# Fitting a nanobody to a PPOX class F420-dependent oxidoreductase

A surface that mixes hydrocarbon, polar groups and charge poses a problem of exchange: each group that a binder covers gives up water and needs a suitable partner in return. The site considered here, on a PPOX class F420-dependent oxidoreductase from Actinomycetota, presents all three across strands, helices and loops.

The target sequence, which may be one domain of the protein, is: MDIDALARAKYLSLTTFKRDGSAVATPVWLVREDDALLVITHGSSAKVRRIRNDPHVLLAPCDARGRMKGEQIAGLAVLQDPVETERITALIRKRYGLLGWMLTRRGSDDRTGIRISVG

The starting nanobody (VHH) is: QVQLVESGGGLVQAGGSLRLSCAASGRTFGILAMGWYRQAPGKQRELVAAINDDGDTLYGDFVKGRFTISRGNAKNTVYLQMNSLSVEDTAVYYCAAASNNDLLLLWGLPEGWDYWGQGTQVTVSS

This is the structural model for those sequences.
Amino acid sequence: MDIDALARAKYLSLTTFKRDGSAVATPVWLVREDDALLVITHGSSAKVRRIRNDPHVLLAPCDARGRMKGEQIAGLAVLQDPVETERITALIRKRYGLLGWMLTRRGSDDRTGIRISVG
Amino acid sequence: QVQLVESGGGLVQAGGSLRLSCAASGRTFGILAMGWYRQAPGKQRELVAAINDDGDTLYGDFVKGRFTISRGNAKNTVYLQMNSLSVEDTAVYYCAAASNNDLLLLWGLPEGWDYWGQGTQVTVSS
Repeated sequence: MDIDALARAKYLSLTTFKRDGSAVATPVWLVREDDALLVITHGSSAKVRRIRNDPHVLLAPCDARGRMKGEQIAGLAVLQDPVETERITALIRKRYGLLGWMLTRRGSDDRTGIRISVG
Repeated sequence: QVQLVESGGGLVQAGGSLRLSCAASGRTFGILAMGWYRQAPGKQRELVAAINDDGDTLYGDFVKGRFTISRGNAKNTVYLQMNSLSVEDTAVYYCAAASNNDLLLLWGLPEGWDYWGQGTQVTVSS
């Protein structure tokens, strides 16, 4: 499984880890930029807190319900500042069309972009 | 199959409070988020509040701190505590459940909710 296969998926299964090592997998929308995957999520969500504590993540393509469609691969997640978050939001809107625009229109003050390097 | 049953609706005076409940039954093991929508006559259905299995919450902008969503001990029940109600809160309130736990995605895509209740009427009198 490589970044090209992940980037073709409509949904990315993003696995983050609690302090006790247990895993939580969440389907998210994604867009590829160079050798990284870019994600938008709610800024006060548990996944953002988990990434702040431990940036190591697992990635797999999945369906909207989170059912994985391939093997997991390792990644490193970096939370993005508000300027980068707005740039990533625009890329998500472009990839997902009107639905992407609708998703990112509401709650804009509490979004956080995530840049994920694969490897 | 999952069934969602709402309760706690009714008539209340402006400024008053109501607590809505929603119980999920059936094959509930895959539910990762539950939430409340409302629809007033002539208006589109809109998200009131949502909660996921991580305990994350998200509220519609119109809530302005007046409502609180919470989960019951068994996690197949969700509650909406509604305080400081006004006439503009008059609507049918619907419970919803989803197998996706990302509340931002669910907020933007109401079609992402897999199950819906039949709704409970809340009427706020002036």

Numbering runs sequentially along each chain and follows no antibody scheme. The structures are computed, so every effect on binding is a prediction rather than a measurement. Each mutant is made from the running best, initially the starting nanobody, and compared with it.

## Mutant 1: D102->N

With D102->N in the binder's CDR3 loop, predicted affinity increases. The starting design has no reliable placement on the target, whereas the new N102 rests against target T26 and hydrogen-bonds to the backbone of target P27, both in a strand. Asparagine is about the size of aspartate, but it is neutral and can donate hydrogen bonds, which probably makes it easier to bury here. This mutant becomes the running best.

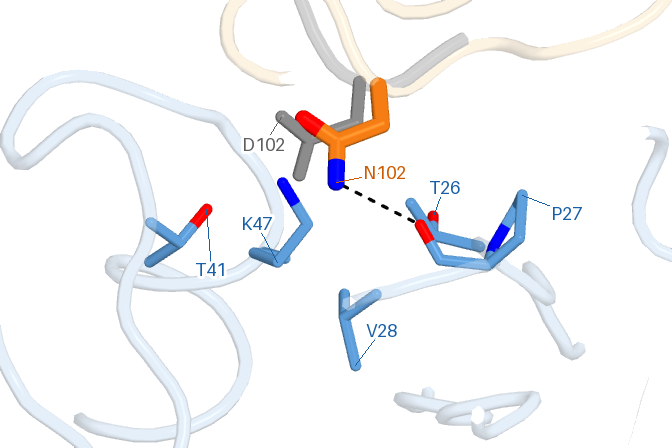
D102->N is shown with the old side chain in gray, the new one in orange, and target residues, including T26 and P27, in blue. Throughout, dashed lines are the polar contacts of just the one model drawn; the discussion ignores those that don't recur across predictions.

## Mutant 2: N100->D

The CDR3 change N100->D sharply decreases predicted affinity. Binder N100 lies against target P27 and hydrogen-bonds to the backbone of target A64; with aspartate, the model cannot settle on a complex. A plausible cause is that a carboxylate lacks the amide's donor and costs more to remove from water. N100 stays.

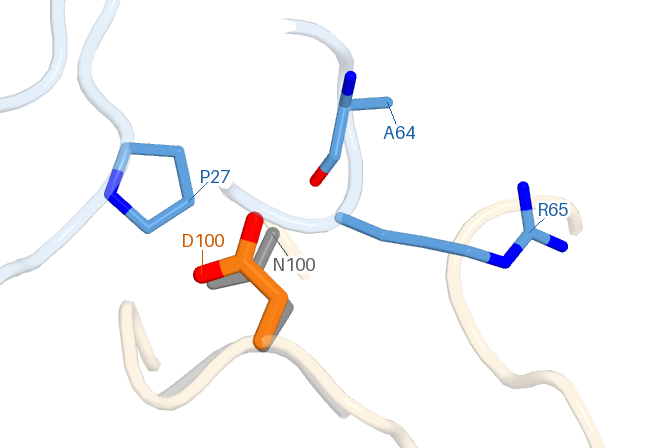
N100->D is overlaid on the earlier design's pose beside target P27, A64 and R65.

## Mutant 3: G108->A

Adding a methyl group to CDR3 through G108->A increases predicted affinity. Glycine only grazes target L103, while alanine sits against both M102 and L103 on a target helix. The methyl group likely fills a small nonpolar gap, and it may also restrain the loop. A108 is carried forward.

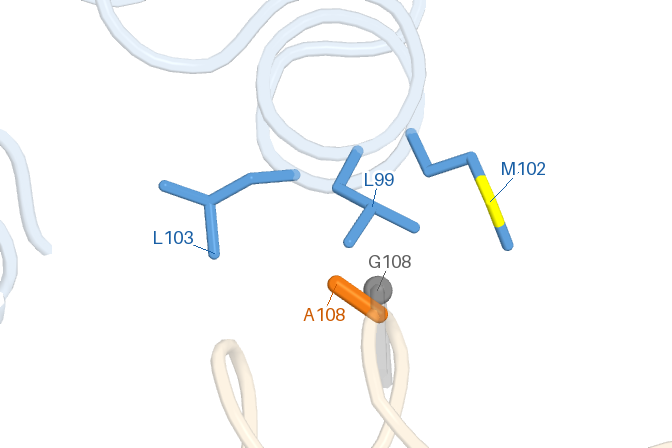
G108->A appears with target L99, M102 and L103.

## Mutant 4: S99->R, L105->Y and L109->M

When CDR3 takes S99->R, L105->Y and L109->M together, predicted affinity decreases steeply. In the running best, binder S99 brushes target R65, binder L105 meets target Y11 and W29, and binder L109 meets target W29 and L99. The mutant has no dependable bound structure. Repulsion between arginines or crowding at the aromatic rings could contribute, but the three effects cannot be separated. None of the changes is kept.

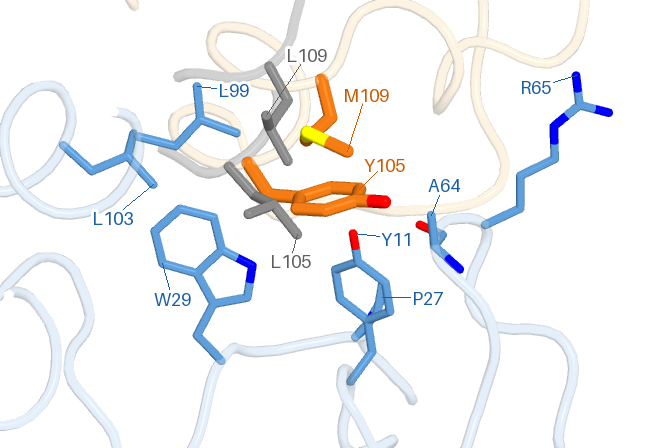
L105->Y and L109->M are drawn among target residues including Y11, W29 and L99.

## Mutant 5: N102->S

Shortening a CDR3 side chain by N102->S causes a large decrease in predicted affinity. Serine retains the hydrogen bond to the backbone of target P27, but it leans on that proline instead of target T26. Elsewhere, binder L109 loses contact with target W29. The hydrogen bond alone therefore seems insufficient, and asparagine's reach may help seat the rest of the loop. The running best keeps N102.

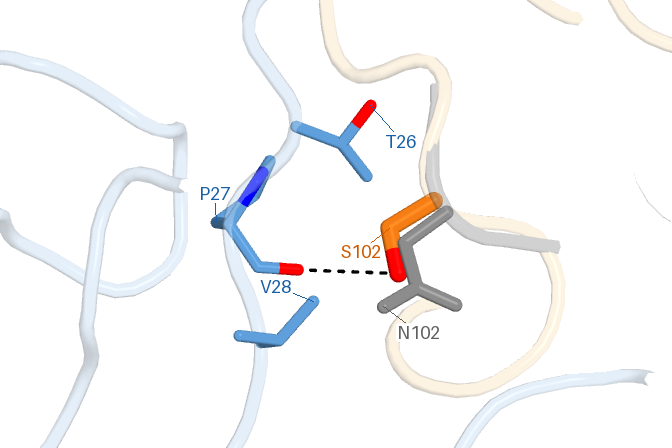
N102->S is shown beside target T26, P27 and V28.

## Mutant 6: A108->R, L109->D and D114->F

This mutant combines A108->R, L109->D and D114->F in CDR3, and predicted affinity decreases greatly. Beforehand, binder A108 and L109 together cover target M102, L103, W29 and L99, while binder D114 forms a salt bridge with target R65. Afterward, no trustworthy complex emerges. The set puts charges where nonpolar contacts were and removes an ion pair, any of which could be costly. All three changes are discarded.

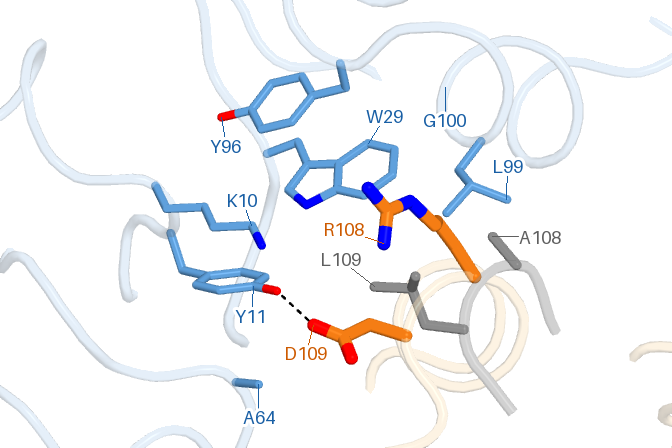
A108->R and L109->D appear with target residues including Y11, W29 and L99.

## Mutant 7: D54->N

In CDR2, D54->N brings a steep decrease in predicted affinity. Binder D54 touches target A46 and forms a salt bridge with target R50, both helical residues. The amide version cannot be placed with confidence. Because the two side chains are so alike in shape, the missing charge is probably part of the cause. D54 remains.

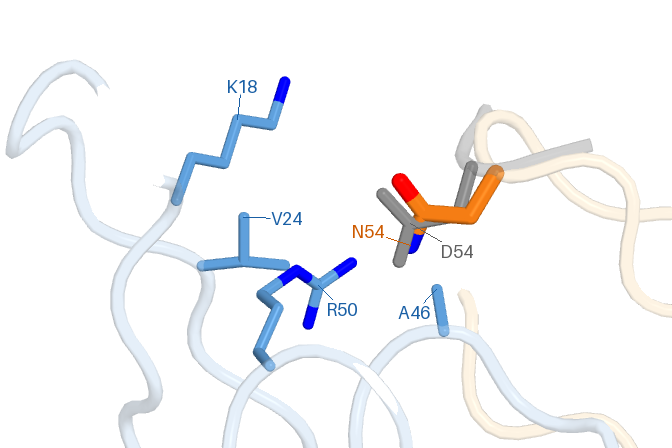
D54->N is drawn with target K18, V24, A46 and R50.

## Mutant 8: N102->D, L104->S and W107->S

Together, the CDR3 changes N102->D, L104->S and W107->S strongly decrease predicted affinity. In the running best, N102 engages the target strand, L104 nestles against target T41, H42 and L103, and W107 lies on target R105. The mutant's position is uncertain. It restores the aspartate that compares poorly in mutant 1 and strips away two large hydrophobic groups, though each change's share is unknown. The running best stands.

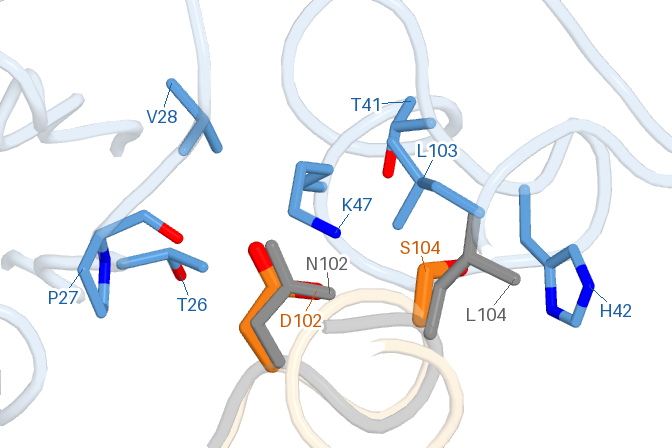
L104->S and N102->D are superimposed on the earlier design's pose near target T26, P27, T41, H42 and L103.

## Mutant 9: D54->G

Removing a CDR2 side chain with D54->G decreases predicted affinity by a wide margin. No convincing bound arrangement remains. Glycine can reproduce neither aspartate's side-chain contact with target A46 nor its salt bridge with target R50, and it may loosen the loop as well. The change is dropped.

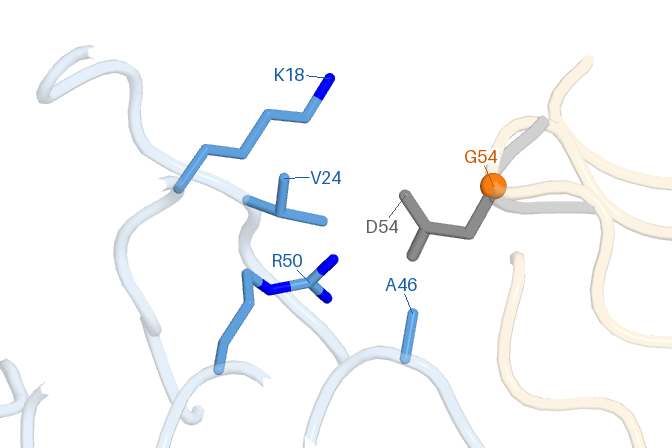
D54->G is placed on the earlier design's pose with target K18, V24, A46 and R50.

## Mutant 10: D56->L, S99->Y and N102->T

With D56->L in CDR2 and S99->Y and N102->T in CDR3, predicted affinity decreases sharply. Binder D56 originally touches target S45 and hydrogen-bonds to the backbone of target A46. Binder S99 skims target R65, and binder N102 holds target T26 and P27. The mutant yields no reliable geometry. Leucine's side chain cannot accept a hydrogen bond, tyrosine adds bulk, and threonine branches near the backbone, so several explanations are possible. None of these changes is retained.

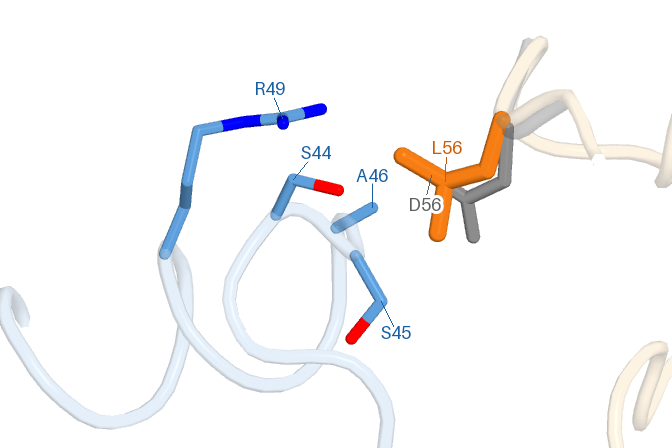
D56->L is overlaid on the earlier design's pose beside target S44, S45, A46 and R49.

## Mutant 11: N102->L

N102->L in CDR3 produces a large decrease in predicted affinity. The contacts of N102 with target T26 and P27 give way to an unresolved binding mode. Leucine roughly matches asparagine's outline, but its side chain cannot hydrogen-bond to the target backbone. Read alongside the serine and aspartate variants, this suggests that shape, polarity and neutrality all matter here. N102 is retained.

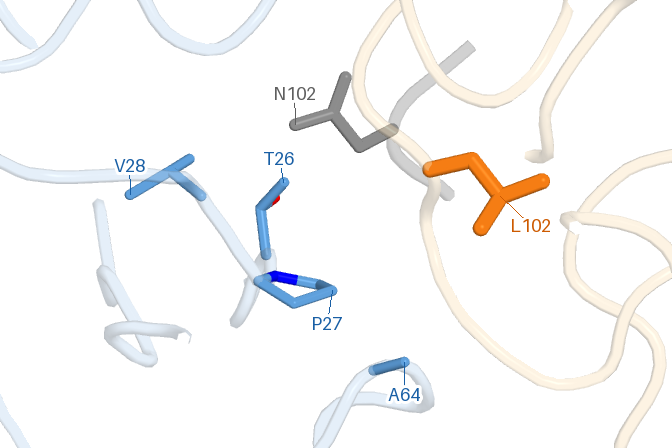
N102->L is set on the earlier design's pose near target T26, P27, V28 and A64.

## Mutant 12: G112->L

Further along CDR3, G112->L increases predicted affinity. Glycine makes only a glancing contact with target R65, whereas leucine rests on neighboring A64 in the same target loop. Binder L109 loses its contact with target W29, so the added nonpolar contact, perhaps helped by a stiffer backbone, appears to outweigh that loss. L112 joins N102 and A108 in the running best.

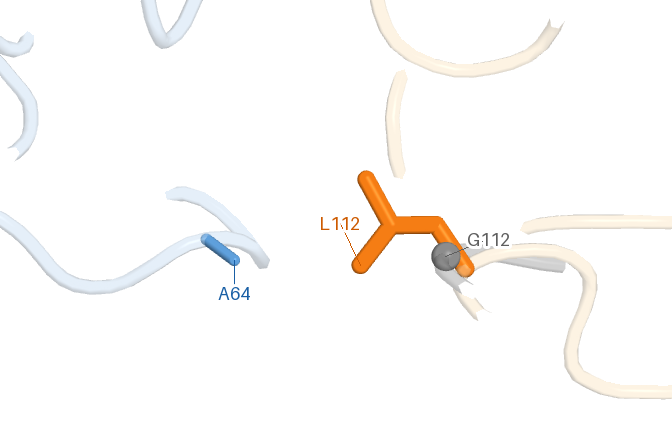
G112->L is shown next to target A64.

## Mutant 13: L104->Q, W107->A and L109->F

Combining L104->Q, W107->A and L109->F in CDR3 greatly decreases predicted affinity. Before the changes, binder L104 contacts target T41, H42 and L103, binder W107 lies along target R105 and R106, and binder L109 touches target L99. The model finds no secure fit for the mutant. A buried polar group, a missing ring or a bulkier side chain might each be responsible. The running best is unchanged.

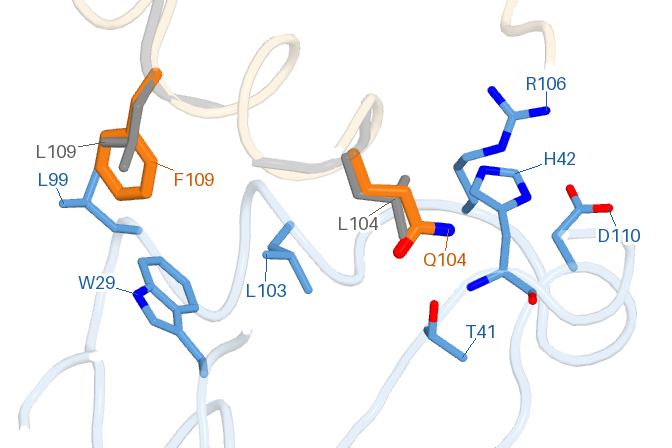
L109->F and L104->Q are superimposed on the earlier design's pose among target W29, T41, H42, L99 and L103.

## Mutant 14: D54->N

The CDR2 change D54->N, now made with L112 present, again decreases predicted affinity sharply. This time the complex can be interpreted: asparagine still touches target A46, but a hydrogen bond replaces the salt bridge to target R50. In CDR3, binder N101 loses its backbone partner, target A25, and its packing with target T26, while binder L105 parts from target L103. The ion pair may thus help position the wider interface. D54 stays.

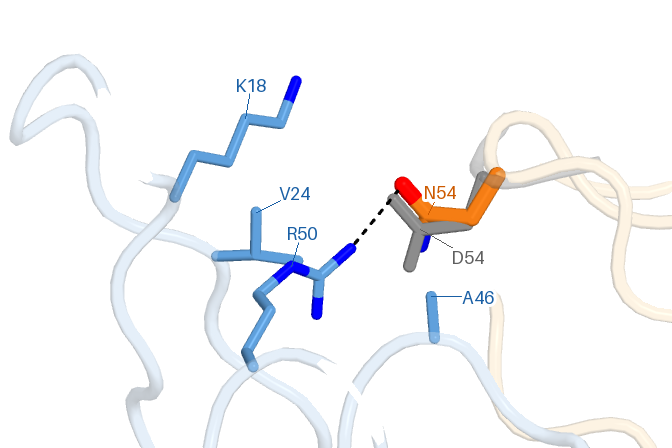
D54->N appears alongside target K18, V24, A46 and R50.

## Mutant 15: D54->E

Lengthening the same CDR2 side chain through D54->E gives a large decrease in predicted affinity. Glutamate preserves both the contact with target A46 and the salt bridge with target R50, although binder N100 no longer rests on target P27. These contacts do not readily explain so large an effect. The extra methylene may displace the binder, which would make length important as well as charge. Aspartate is kept.

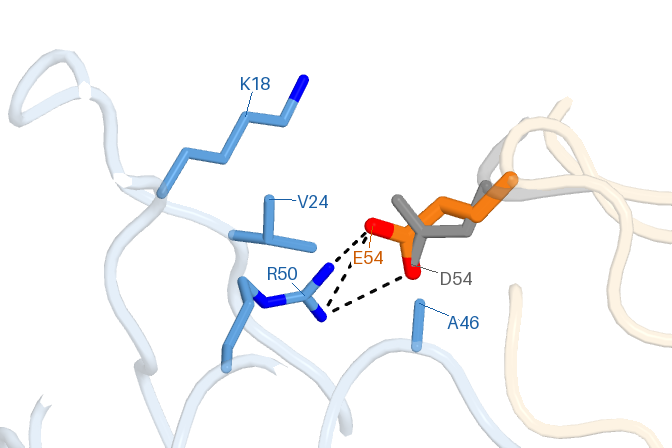
D54->E is drawn beside target K18, V24, A46 and R50.

## Mutant 16: A108->P

After A108->P in CDR3, predicted affinity decreases steeply. Alanine fits against target M102 and L103, but the proline mutant has no well-defined placement. Although also nonpolar, proline restricts backbone angles and lacks a backbone NH, so it may distort the loop. The running best keeps A108.

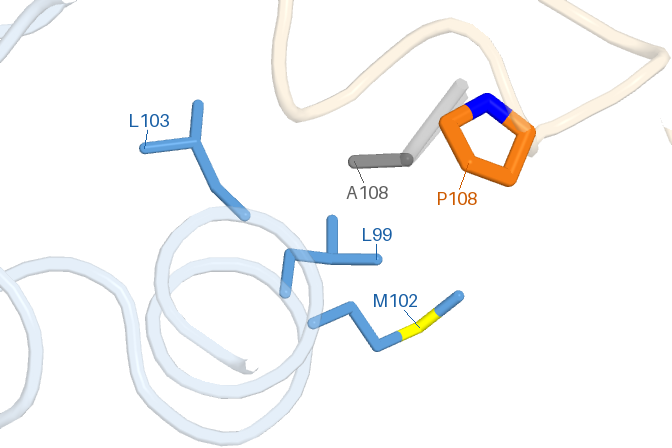
A108->P is overlaid on the earlier design's pose with target L99, M102 and L103.

## Mutant 17: L58->D, W107->F and L109->I

When L58->D in CDR2 accompanies W107->F and L109->I in CDR3, predicted affinity increases. Binder L58 simply rests on target R106, whereas D58 forms a salt bridge with it and a hydrogen bond with target H42. The smaller ring of binder F107 keeps contact with target R106 and gives up target R105. Binder I109 meets target W29, where leucine met target L99. Pairing an acid with arginine is chemically attractive, but no mutant isolates that change, so the gain belongs to the set. All three enter the running best.

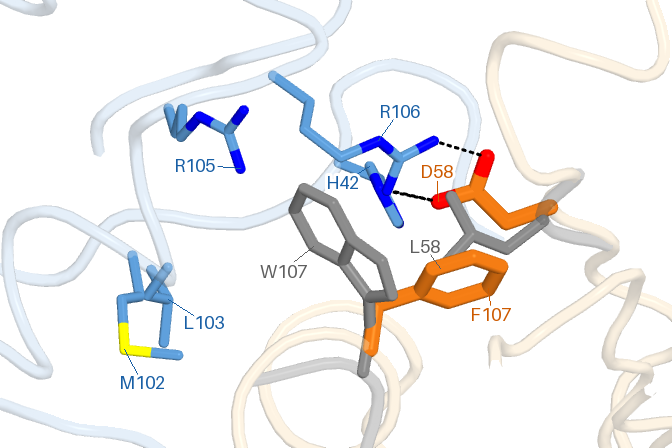
W107->F and L58->D are shown with target residues including H42, R105 and R106.

## Mutant 18: N102->E, I109->K and L112->R

Introducing N102->E, I109->K and L112->R into CDR3 strongly decreases predicted affinity. In the running best, N102 engages target T26 and P27, I109 touches target W29, and L112 now only brushes target A64 and R65. The mutant cannot be reliably positioned. An acid against the strand, a lysine at a nonpolar contact and an arginine near another arginine are all plausible liabilities, though none is tested alone. The changes are set aside.

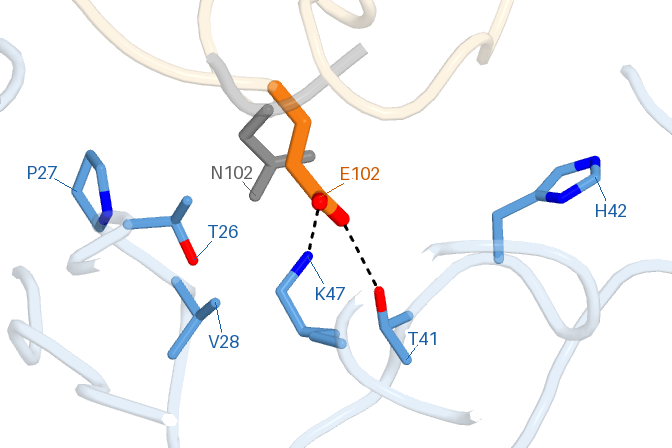
N102->E appears among target residues including T26, P27 and K47.

## What the predictions favor at this site

The overall best is mutant 17, whose predicted affinity is far higher than that of the start. It carries L58->D, D102->N, W107->F, G108->A, L109->I and G112->L, and its interface is modeled with confidence.

Its sequence is: QVQLVESGGGLVQAGGSLRLSCAASGRTFGILAMGWYRQAPGKQRELVAAINDDGDTDYGDFVKGRFTISRGNAKNTVYLQMNSLSVEDTAVYYCAAASNNNLLLLFAIPELWDYWGQGTQVTVSS

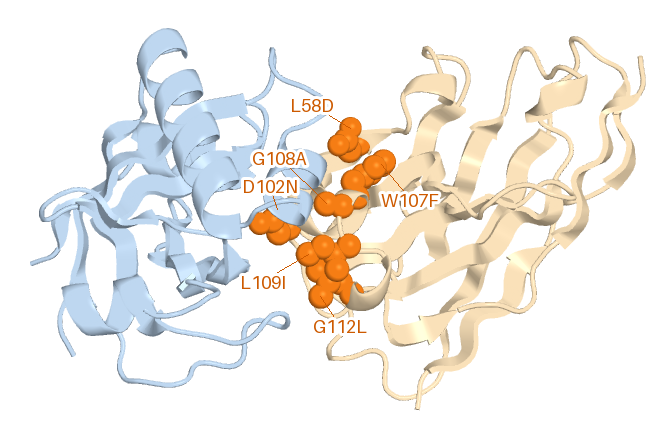
The whole final complex is shown with the target in pale blue, the binder in pale orange, and side chains that differ from the start as orange spheres.

Along the target strand from A25 to P27, the predictions favor neutral amides. Binder N100, N101 and N102 lie against this strand and hydrogen-bond to the backbones of target A64, A25 and P27, respectively. The evidence is strongest at binder position 102, where asparagine outperforms aspartate, serine and leucine in single changes.

Opposite the target's arginines, the models favor acids: binder D54 pairs with target R50, binder D58 and framework D61 with target R106, and binder D114 with target R65. Of these, only D54 is tested alone, and it appears to need both aspartate's charge and its short reach. Binder D56 adds a hydrogen bond to the backbone of target A46, while the backbones of binder Y59 and E111 bond to target R106 and R65.

The remaining contacts favor nonpolar side chains of fitting size. Binder L104 sits against target I40, T41, H42 and L103, and binder L105 against target Y11, W29 and L103. Binder I109 adds to the cover on target W29, and F107 lays a ring on target R106. Support for these four comes only from contacts and combined changes, whereas single changes favor alanine at binder position 108 and leucine at 112 over glycine.

The predictions argue against aspartate at binder positions 100 and 102, a neutral or longer replacement for D54, and proline at 108. Less directly, they also argue against polar or charged side chains at the hydrophobic contacts of CDR3.